Engineer: How does a nanobody grip a hydrophobic surface with charged side chains along its rim? The site is on a plasmid stabilization system protein from Methanosaeta sp. PtaU1.Bin112, where helices meet strands.

The target sequence is: MTPYRPALSKKLKAKMEKIYRKDRQLYDALMKKISEILNDPHHYKPLKHDLKGFYRVHIEKSFVMIFSVEENSNIVKFIDLDHHDEIYRRK

The starting nanobody is: QVQLVESGGGSVQAGGSLRLSCAASGKTLSDYEVGWFRQAPGKEREGVAALIYGIRFAYYADSVKGRFTVSLDNAKNTVYLQMNSLKPEDTALYYCAAQRLGFDPFDSPEEYDYWGQGTQVTVSA

Computed backbone of the complex, before any changes:
Amino acid sequence: MTPYRPALSKKLKAKMEKIYRKDRQLYDALMKKISEILNDPHHYKPLKHDLKGFYRVHIEKSFVMIFSVEENSNIVKFIDLDHHDEIYRRK
Amino acid sequence: QVQLVESGGGSVQAGGSLRLSCAASGKTLSDYEVGWFRQAPGKEREGVAALIYGIRFAYYADSVKGRFTVSLDNAKNTVYLQMNSLKPEDTALYYCAAQRLGFDPFDSPEEYDYWGQGTQVTVSA
Repeated sequence: MTPYRPALSKKLKAKMEKIYRKDRQLYDALMKKISEILNDPHHYKPLKHDLKGFYRVHIEKSFVMIFSVEENSNIVKFIDLDHHDEIYRRK
Repeated sequence: QVQLVESGGGSVQAGGSLRLSCAASGKTLSDYEVGWFRQAPGKEREGVAALIYGIRFAYYADSVKGRFTVSLDNAKNTVYLQMNSLKPEDTALYYCAAQRLGFDPFDSPEEYDYWGQGTQVTVSA
């Protein structure tokens, strides 16, 4: 099994730096979930049809993290984190 | 403030082993990405290995994969680079460096905020 290499979007990196300072419990949960995803990204169901391996996972009760899997290069890109309510308010 | 101090360098014959240490004061290395870099005379500095302890992930340059292992001892706040099956091509000044959060350890060395002074590794044929 070829290990997947992580990549972190600038947007999510900035959010995680703030979370590290303000909510260490959430930060640790994010890091743990990232580790779990890297070990088996295919455990998760991709979004259907129109997206190239985009995935959503819940973190704690209230947050959703978005990642994609680039199979040709064995990269998992961690893209964004939003509060569940905020995702539905945005256009 | 973080101070990083490397140790464990020295001279060894080809096929030998060395373990480098990167000890830190001021900050807990398990919260950082710690990278090992090296520079031989007349060559560009290159990334060797990096550890993102928080996600239990280690990176290795292709030239050292299978021979080098990076690890962290949390109690001593020290990152190690175990170097086995050493080759003359591994001769270089080795540095440890730390950054808060980076998943591209070798592509963005400017993102590393803290650097040690380096420790010399010399491998004889």

Analyst: All the structures and binding outcomes here come from computation rather than measurement. Numbering is sequential along each chain, with no antibody scheme. Initially, binder I55, F57, Y59, L101 and F103 cover a patch around target P6, L8, M31 and I34. At the rim, binder D31, R100 and E111 form salt bridges with target R24, E17 and K13, respectively. Each variant is compared with the reference, the best design so far.

Engineer: What do the binder changes G54D, R100D and E111D do together?

Analyst: Predicted affinity is far lower, and no reliable pose emerges. R100D puts a negative charge where arginine pairs with target E17, so repulsion is plausible. But G54D also adds charge near target M31, and E111D shortens the side chain reaching target K13.

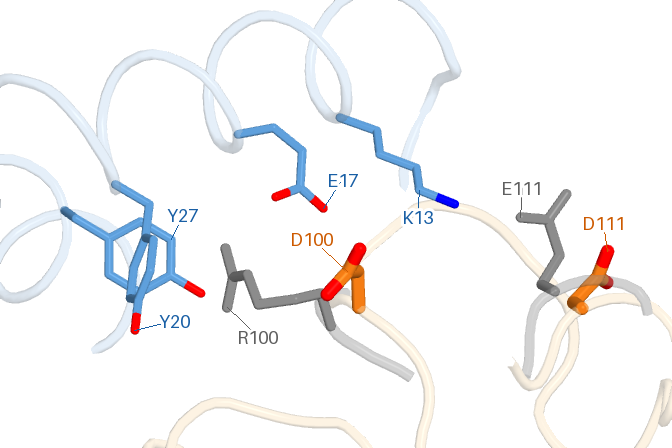
R100D and E111D laid onto the earlier pose, with old side chains gray, new ones orange, and target K13, E17, Y20 and Y27 blue. Dashes in these pictures mark polar contacts in a single prediction; only those that persist from model to model count as bonds in the text.

Engineer: What about Y59Q with F103L?

Analyst: The variant underperforms badly in silico and cannot be placed with confidence. In the reference, Y59 lies against target R5 and P6, and F103 against target P6, A7, L8 and I34. Removing both rings probably leaves the strands poorly covered.

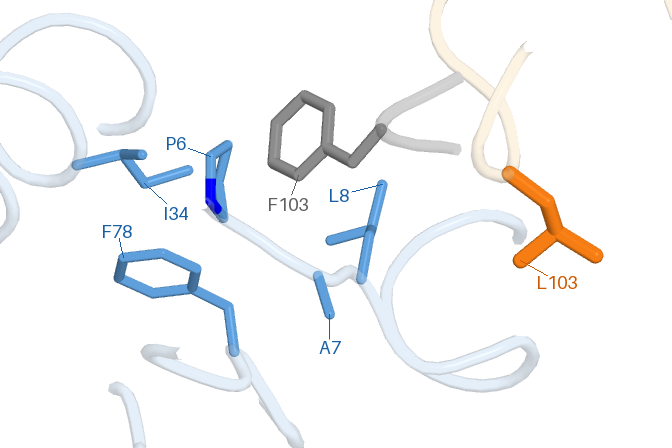
F103L laid onto the earlier pose, beside target P6, A7, L8, I34 and F78.

Engineer: And F57Y, F103G and E111T?

Analyst: The combination is predicted to be very harmful, and its pose is uncertain. Glycine removes the entire side chain at 103, threonine cannot form a salt bridge with target K13, and tyrosine adds a hydroxyl to the ring against target Y4, R5 and P6. Any of these could contribute.

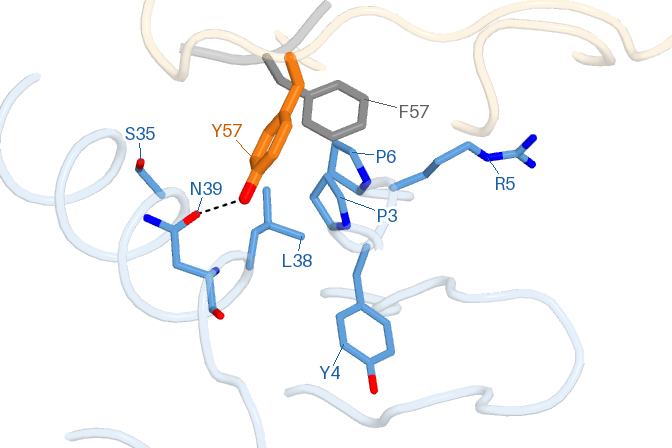
F57Y with nearby target residues, including Y4, R5 and P6.

Engineer: How do I52Y and R100K fare?

Analyst: Predicted affinity is much lower, with no dependable pose. Lysine keeps the charge facing target E17 but lacks arginine's flat, hydrogen-bonding guanidinium group. Tyrosine adds bulk where I52 only grazes target M31. Their effects cannot be separated here.

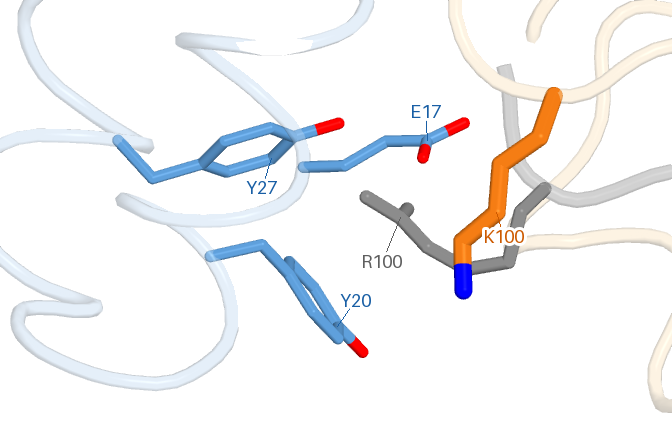
R100K beside target E17, Y20 and Y27.

Engineer: What does R100F do alone?

Analyst: It outperforms the reference in silico and replaces it. Arginine's salt bridge to target E17 and hydrogen bond to target Y27 give way to a ring resting against E17, Y20 and Y27. Binder L101 also gains contact with target Y27, though it loses target M31 and its backbone hydrogen bond to target K13. The binder's E111 salt bridge goes too. Aromatic packing beside the tyrosines apparently outweighs those losses.

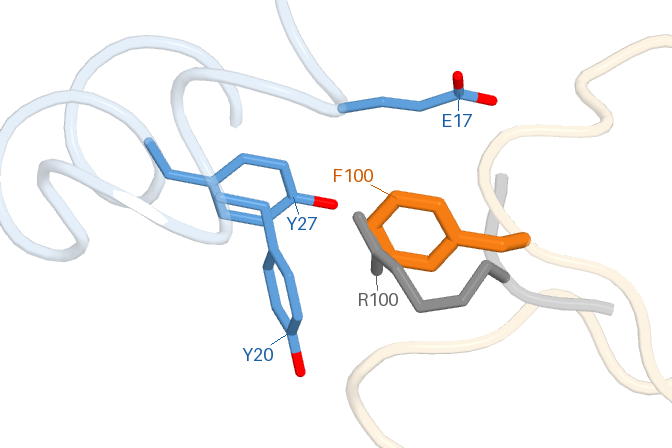
R100F beside target E17, Y20 and Y27.

Engineer: What happens with I55W?

Analyst: The modelled interface deteriorates sharply, leaving no trustworthy pose. I55 nestles among target P6, M31, I34 and S35, with a backbone hydrogen bond to S35. Tryptophan is probably too bulky for that space.

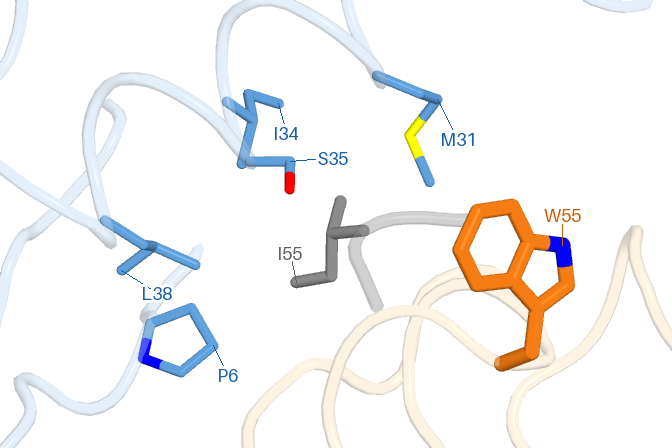
I55W laid onto the earlier pose, among target P6, M31, I34, S35 and L38.

Engineer: And D104E with F106P?

Analyst: Predicted affinity is higher, and both changes carry forward. Neither original residue holds a steady contact with the target. Afterwards, E104 just brushes target A7 and P106 still has no lasting contact, so contacts explain little. Proline may restrict the CDR3 loop to a useful shape, but its effect is not isolated.

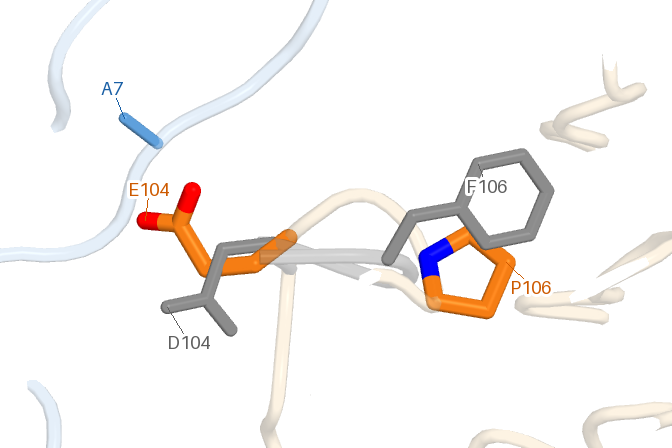
D104E and F106P with target A7.

Engineer: What comes of I52S, F57L and F100A?

Analyst: They underperform severely in silico, and the pose is unresolved. Each side chain shrinks: I52 near target P6, F57 against target T2, R5 and P6, and F100 against target E17, Y20 and Y27. Lost packing on both the strands and the helices is a likely cause.

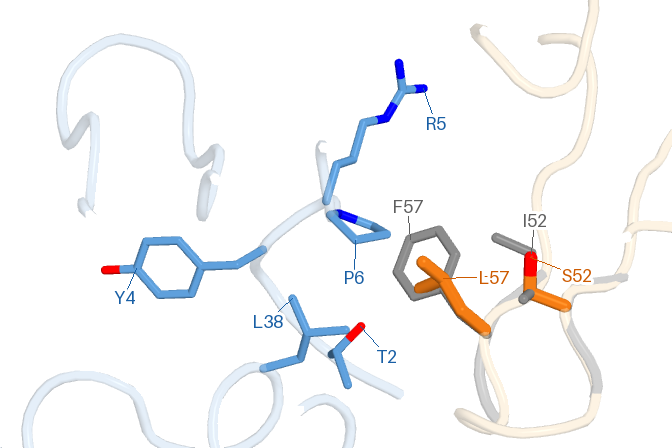
F57L and I52S laid onto the earlier pose, near target T2, Y4, R5, P6 and L38.

Engineer: How about D31P with F103M?

Analyst: The pair is predicted to be harmless but brings no gain, so the reference stays. Binder P31 still touches target Y20, without aspartate's hydrogen bond to it or the salt bridge to target R24. M103 keeps target P6 and L8 but loses A7, M31 and I34, and binder F100 and L101 shed some packing too. The thinner contacts do not explain the even result, though flexible, nonpolar methionine may be an adequate substitute.

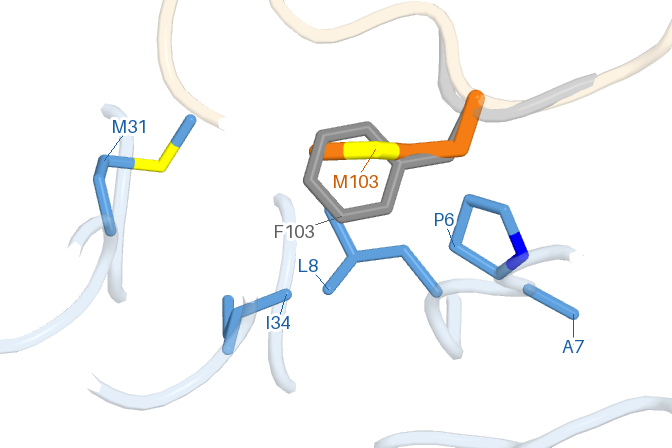
F103M among target P6, A7, L8, M31 and I34.

Engineer: What does I52Y do by itself?

Analyst: Predicted affinity is lower. Tyrosine presses against target P6, which isoleucine only skims, but binder Y59 loses contact with target R5. The larger ring may disturb neighboring packing more than it adds.

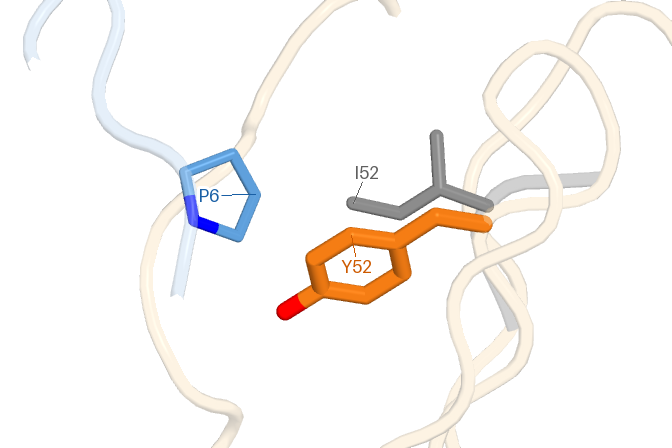
I52Y beside target P6.

Engineer: And E33R, P105A and S108K?

Analyst: The modelled interface improves, making this variant the reference. None of the new residues touches the target steadily, and both binder positions 105 and 59 lose contact with target R5. Elsewhere, binder I55 reaches target L38, F103 reaches target F78, and E104 settles against target A7. The benefit looks indirect, perhaps through loop shape or added positive charge, and no single change can take the credit.

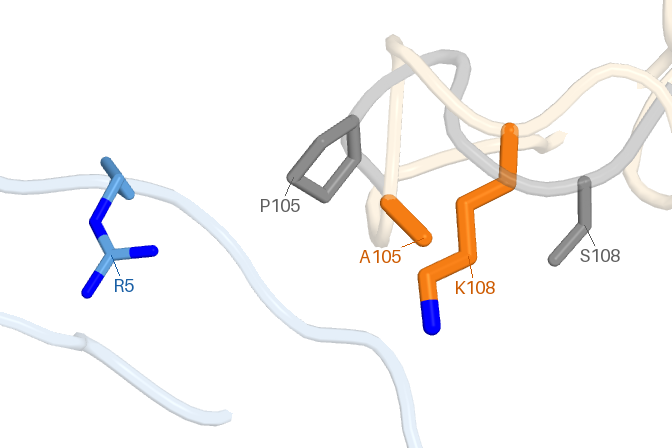
P105A and S108K with target R5.

Engineer: What follows from D31G and F103W?

Analyst: Predicted affinity is far lower. Binder G31 gives up the hold on target Y20 and R24. W103 gains target M31 but loses A7 and F78, suggesting that the larger ring sits differently. Binder I55 loses its backbone hydrogen bond, L101 leaves target Y27, and a new backbone hydrogen bond from binder S30 to that tyrosine does not appear to compensate.

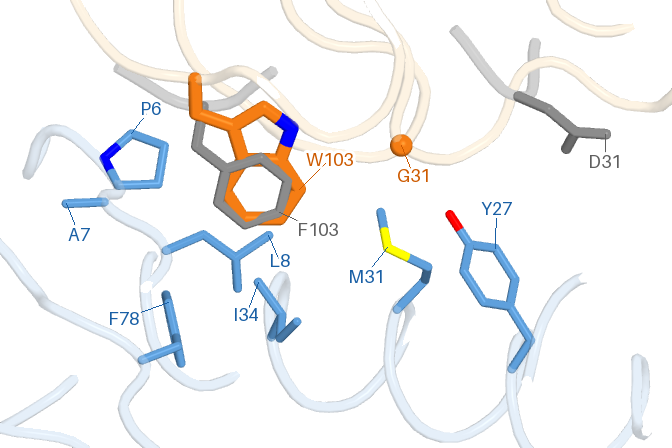
F103W and D31G with target P6, A7, L8, Y27, M31, I34 and F78.

Engineer: What about G54S?

Analyst: Predicted affinity is essentially unchanged, and the reference keeps glycine. Serine rests against target M31, which glycine hardly reaches. There seems to be room for a small side chain, but little reward for it.

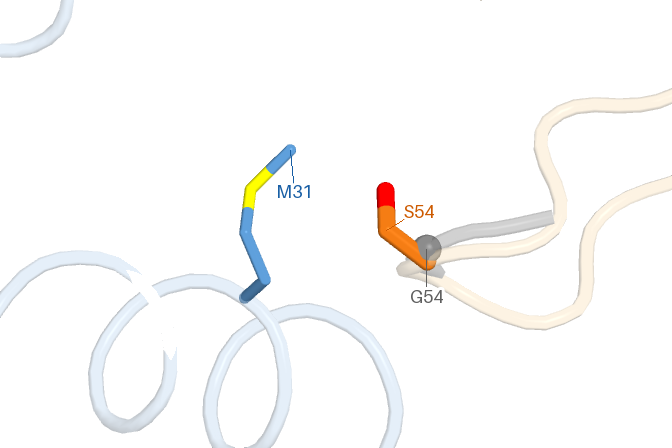
G54S beside target M31.

Engineer: How does L101F compare?

Analyst: It underperforms in silico. Phenylalanine retains leucine's contacts with target L8, K13, M16, E17 and Y27 and adds M31. However, binder F100 loses target E17 and Y27, and binder I55 loses target L38. The ring probably gains its place at its neighbor's expense.

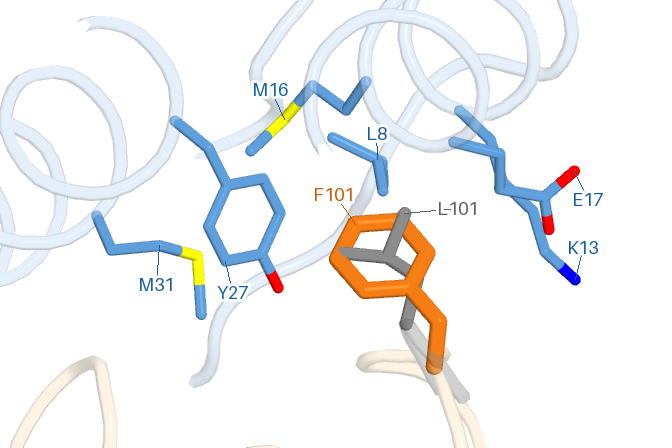
L101F among target L8, K13, M16, E17, Y27 and M31.

Engineer: And I52F, R56T and F100M?

Analyst: Together they are predicted to be very harmful, with no credible pose. Methionine removes the ring beside target Y20 and Y27, while F52 adds bulk near target P6, as the unfavorable tyrosine does. R56 makes only glancing contact with target S35, but its replacement may matter too.

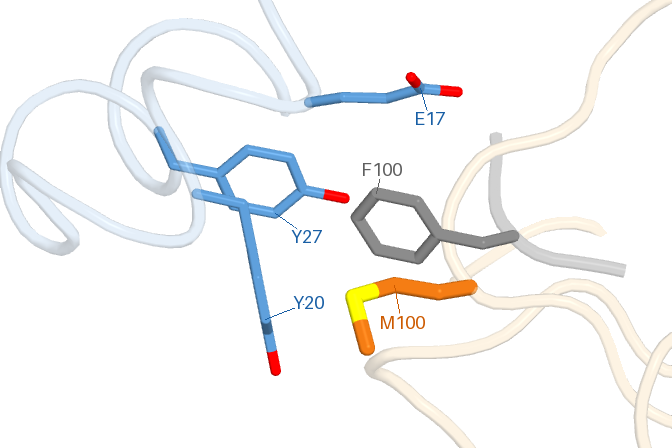
F100M beside target E17, Y20 and Y27.

Engineer: What is the effect of R56K, L101I and F103T?

Analyst: The modelled interface deteriorates greatly. K56 grazes target S35 just as arginine does, but I101 loses target L8 and E17. T103 scarcely reaches target L8 and gives up the rest of phenylalanine's contacts. Binder P106 picks up target R5, yet the poorly filled hydrophobic center probably dominates.

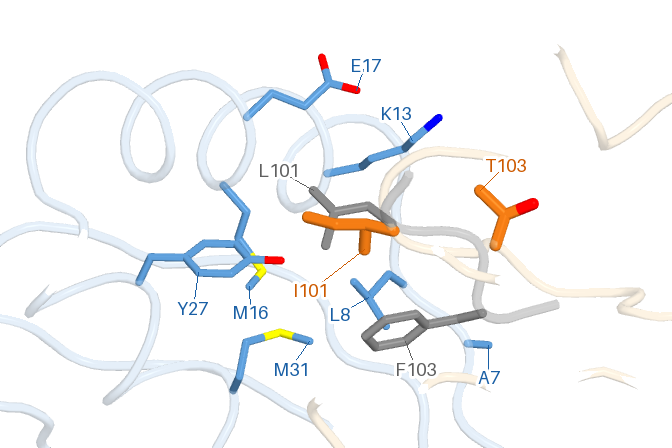
L101I and F103T with target A7, L8, K13, M16, E17, Y27 and M31.

Engineer: What about F57D with F103D?

Analyst: Predicted affinity is much lower, and the pose shifts. D57 lets go of target R5 and P6. D103 forms a salt bridge with target K13 and a hydrogen bond to the backbone of target L8, but loses I34 and F78. Binder D31 trades target Y20 and R24 for a hydrogen bond to Y27, and L101 regains its backbone bond to target K13. The new polar bonds probably cannot repay the lost packing and the cost of stripping water from a carboxylate.

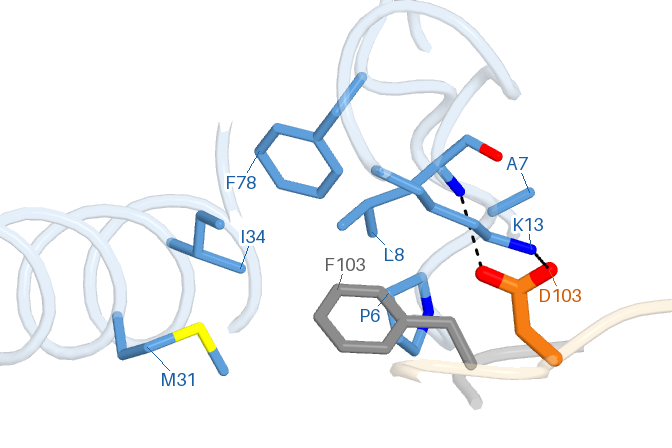
F103D among target P6, A7, L8, K13, M31, I34 and F78.

Engineer: How do I52Y, I55L and F57D fare?

Analyst: The variant underperforms heavily in silico, without a convincing pose. I52Y is already unfavorable alone, and F57D replaces the ring on target R5 and P6 with a charge. Leucine's different branching may also fit poorly beside target I34, S35 and L38, though this variant cannot establish that.

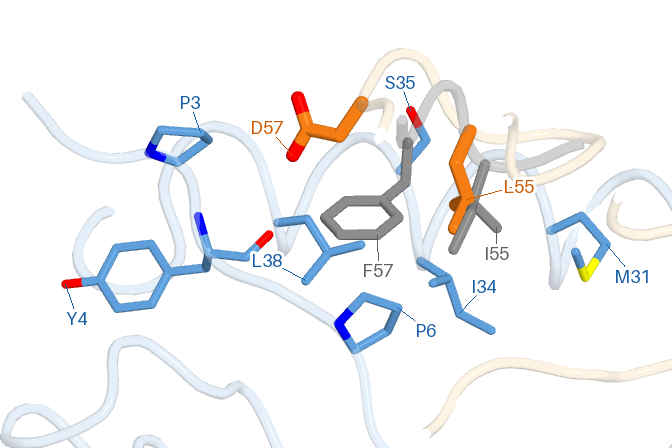
I55L and F57D with target residues including P6, M31, I34, S35 and L38.

Engineer: And D31I, I55W and F100G?

Analyst: Predicted affinity is far lower, and the binder's placement is uncertain. I55W alone produces a similar result in an earlier reference. Here D31I also removes the polar partner of target Y20 and R24, and F100G removes the ring against target E17, Y20 and Y27.

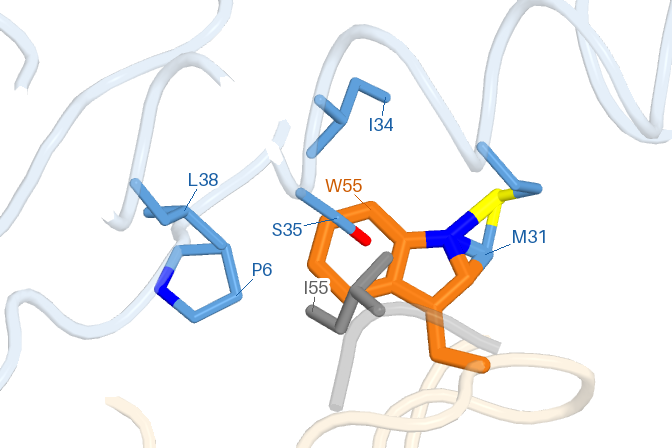
I55W among target P6, M31, I34, S35 and L38.

Engineer: Which design comes out best overall?

Analyst: It is the reference carrying E33R, R100F, D104E, P105A, F106P and S108K. It far outperforms the starting design in silico, and its interface is predicted with confidence.

Its sequence is: QVQLVESGGGSVQAGGSLRLSCAASGKTLSDYRVGWFRQAPGKEREGVAALIYGIRFAYYADSVKGRFTVSLDNAKNTVYLQMNSLKPEDTALYYCAAQFLGFEAPDKPEEYDYWGQGTQVTVSA

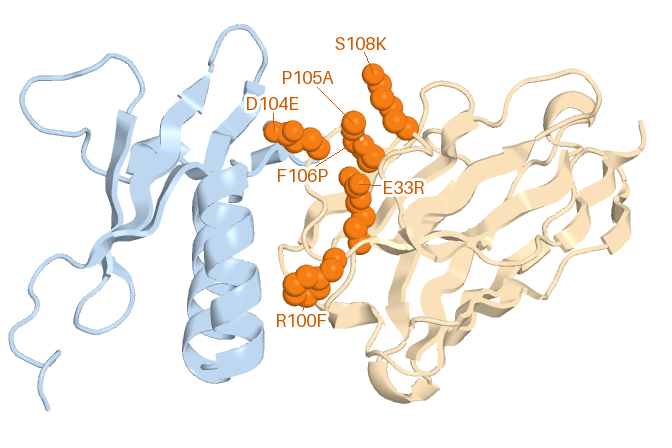
The final complex, with the target pale blue, the binder pale orange, and side chains that differ from the start as orange spheres.

Engineer: So what does this target want from a binder?

Analyst: The predictions favor closely fitted nonpolar side chains. In CDR3, that means phenylalanine at 100 against target Y20 and Y27, leucine at 101 between target L8 and the helices, and phenylalanine at 103 against target P6, L8, I34 and F78. Methionine at 103 is tolerated alongside D31P. In CDR2, they favor isoleucine at 55 against target M31, I34, S35 and L38, and phenylalanine at 57 over target R5 and P6, although 57 is never changed alone.

At the rim, binder D31 pairs with target Y20 and R24, but its polar bonds appear dispensable in at least one setting. Binder E104 rests on target A7, and the grouped changes around the contact surface are predicted to be helpful as sets.

The predictions argue against large rings at binder positions 52, 55 and 101, and against combinations that put small or charged residues in place of the rings at 57, 100 and 103. An added contact or salt bridge is a poor trade here when it costs the surrounding packing.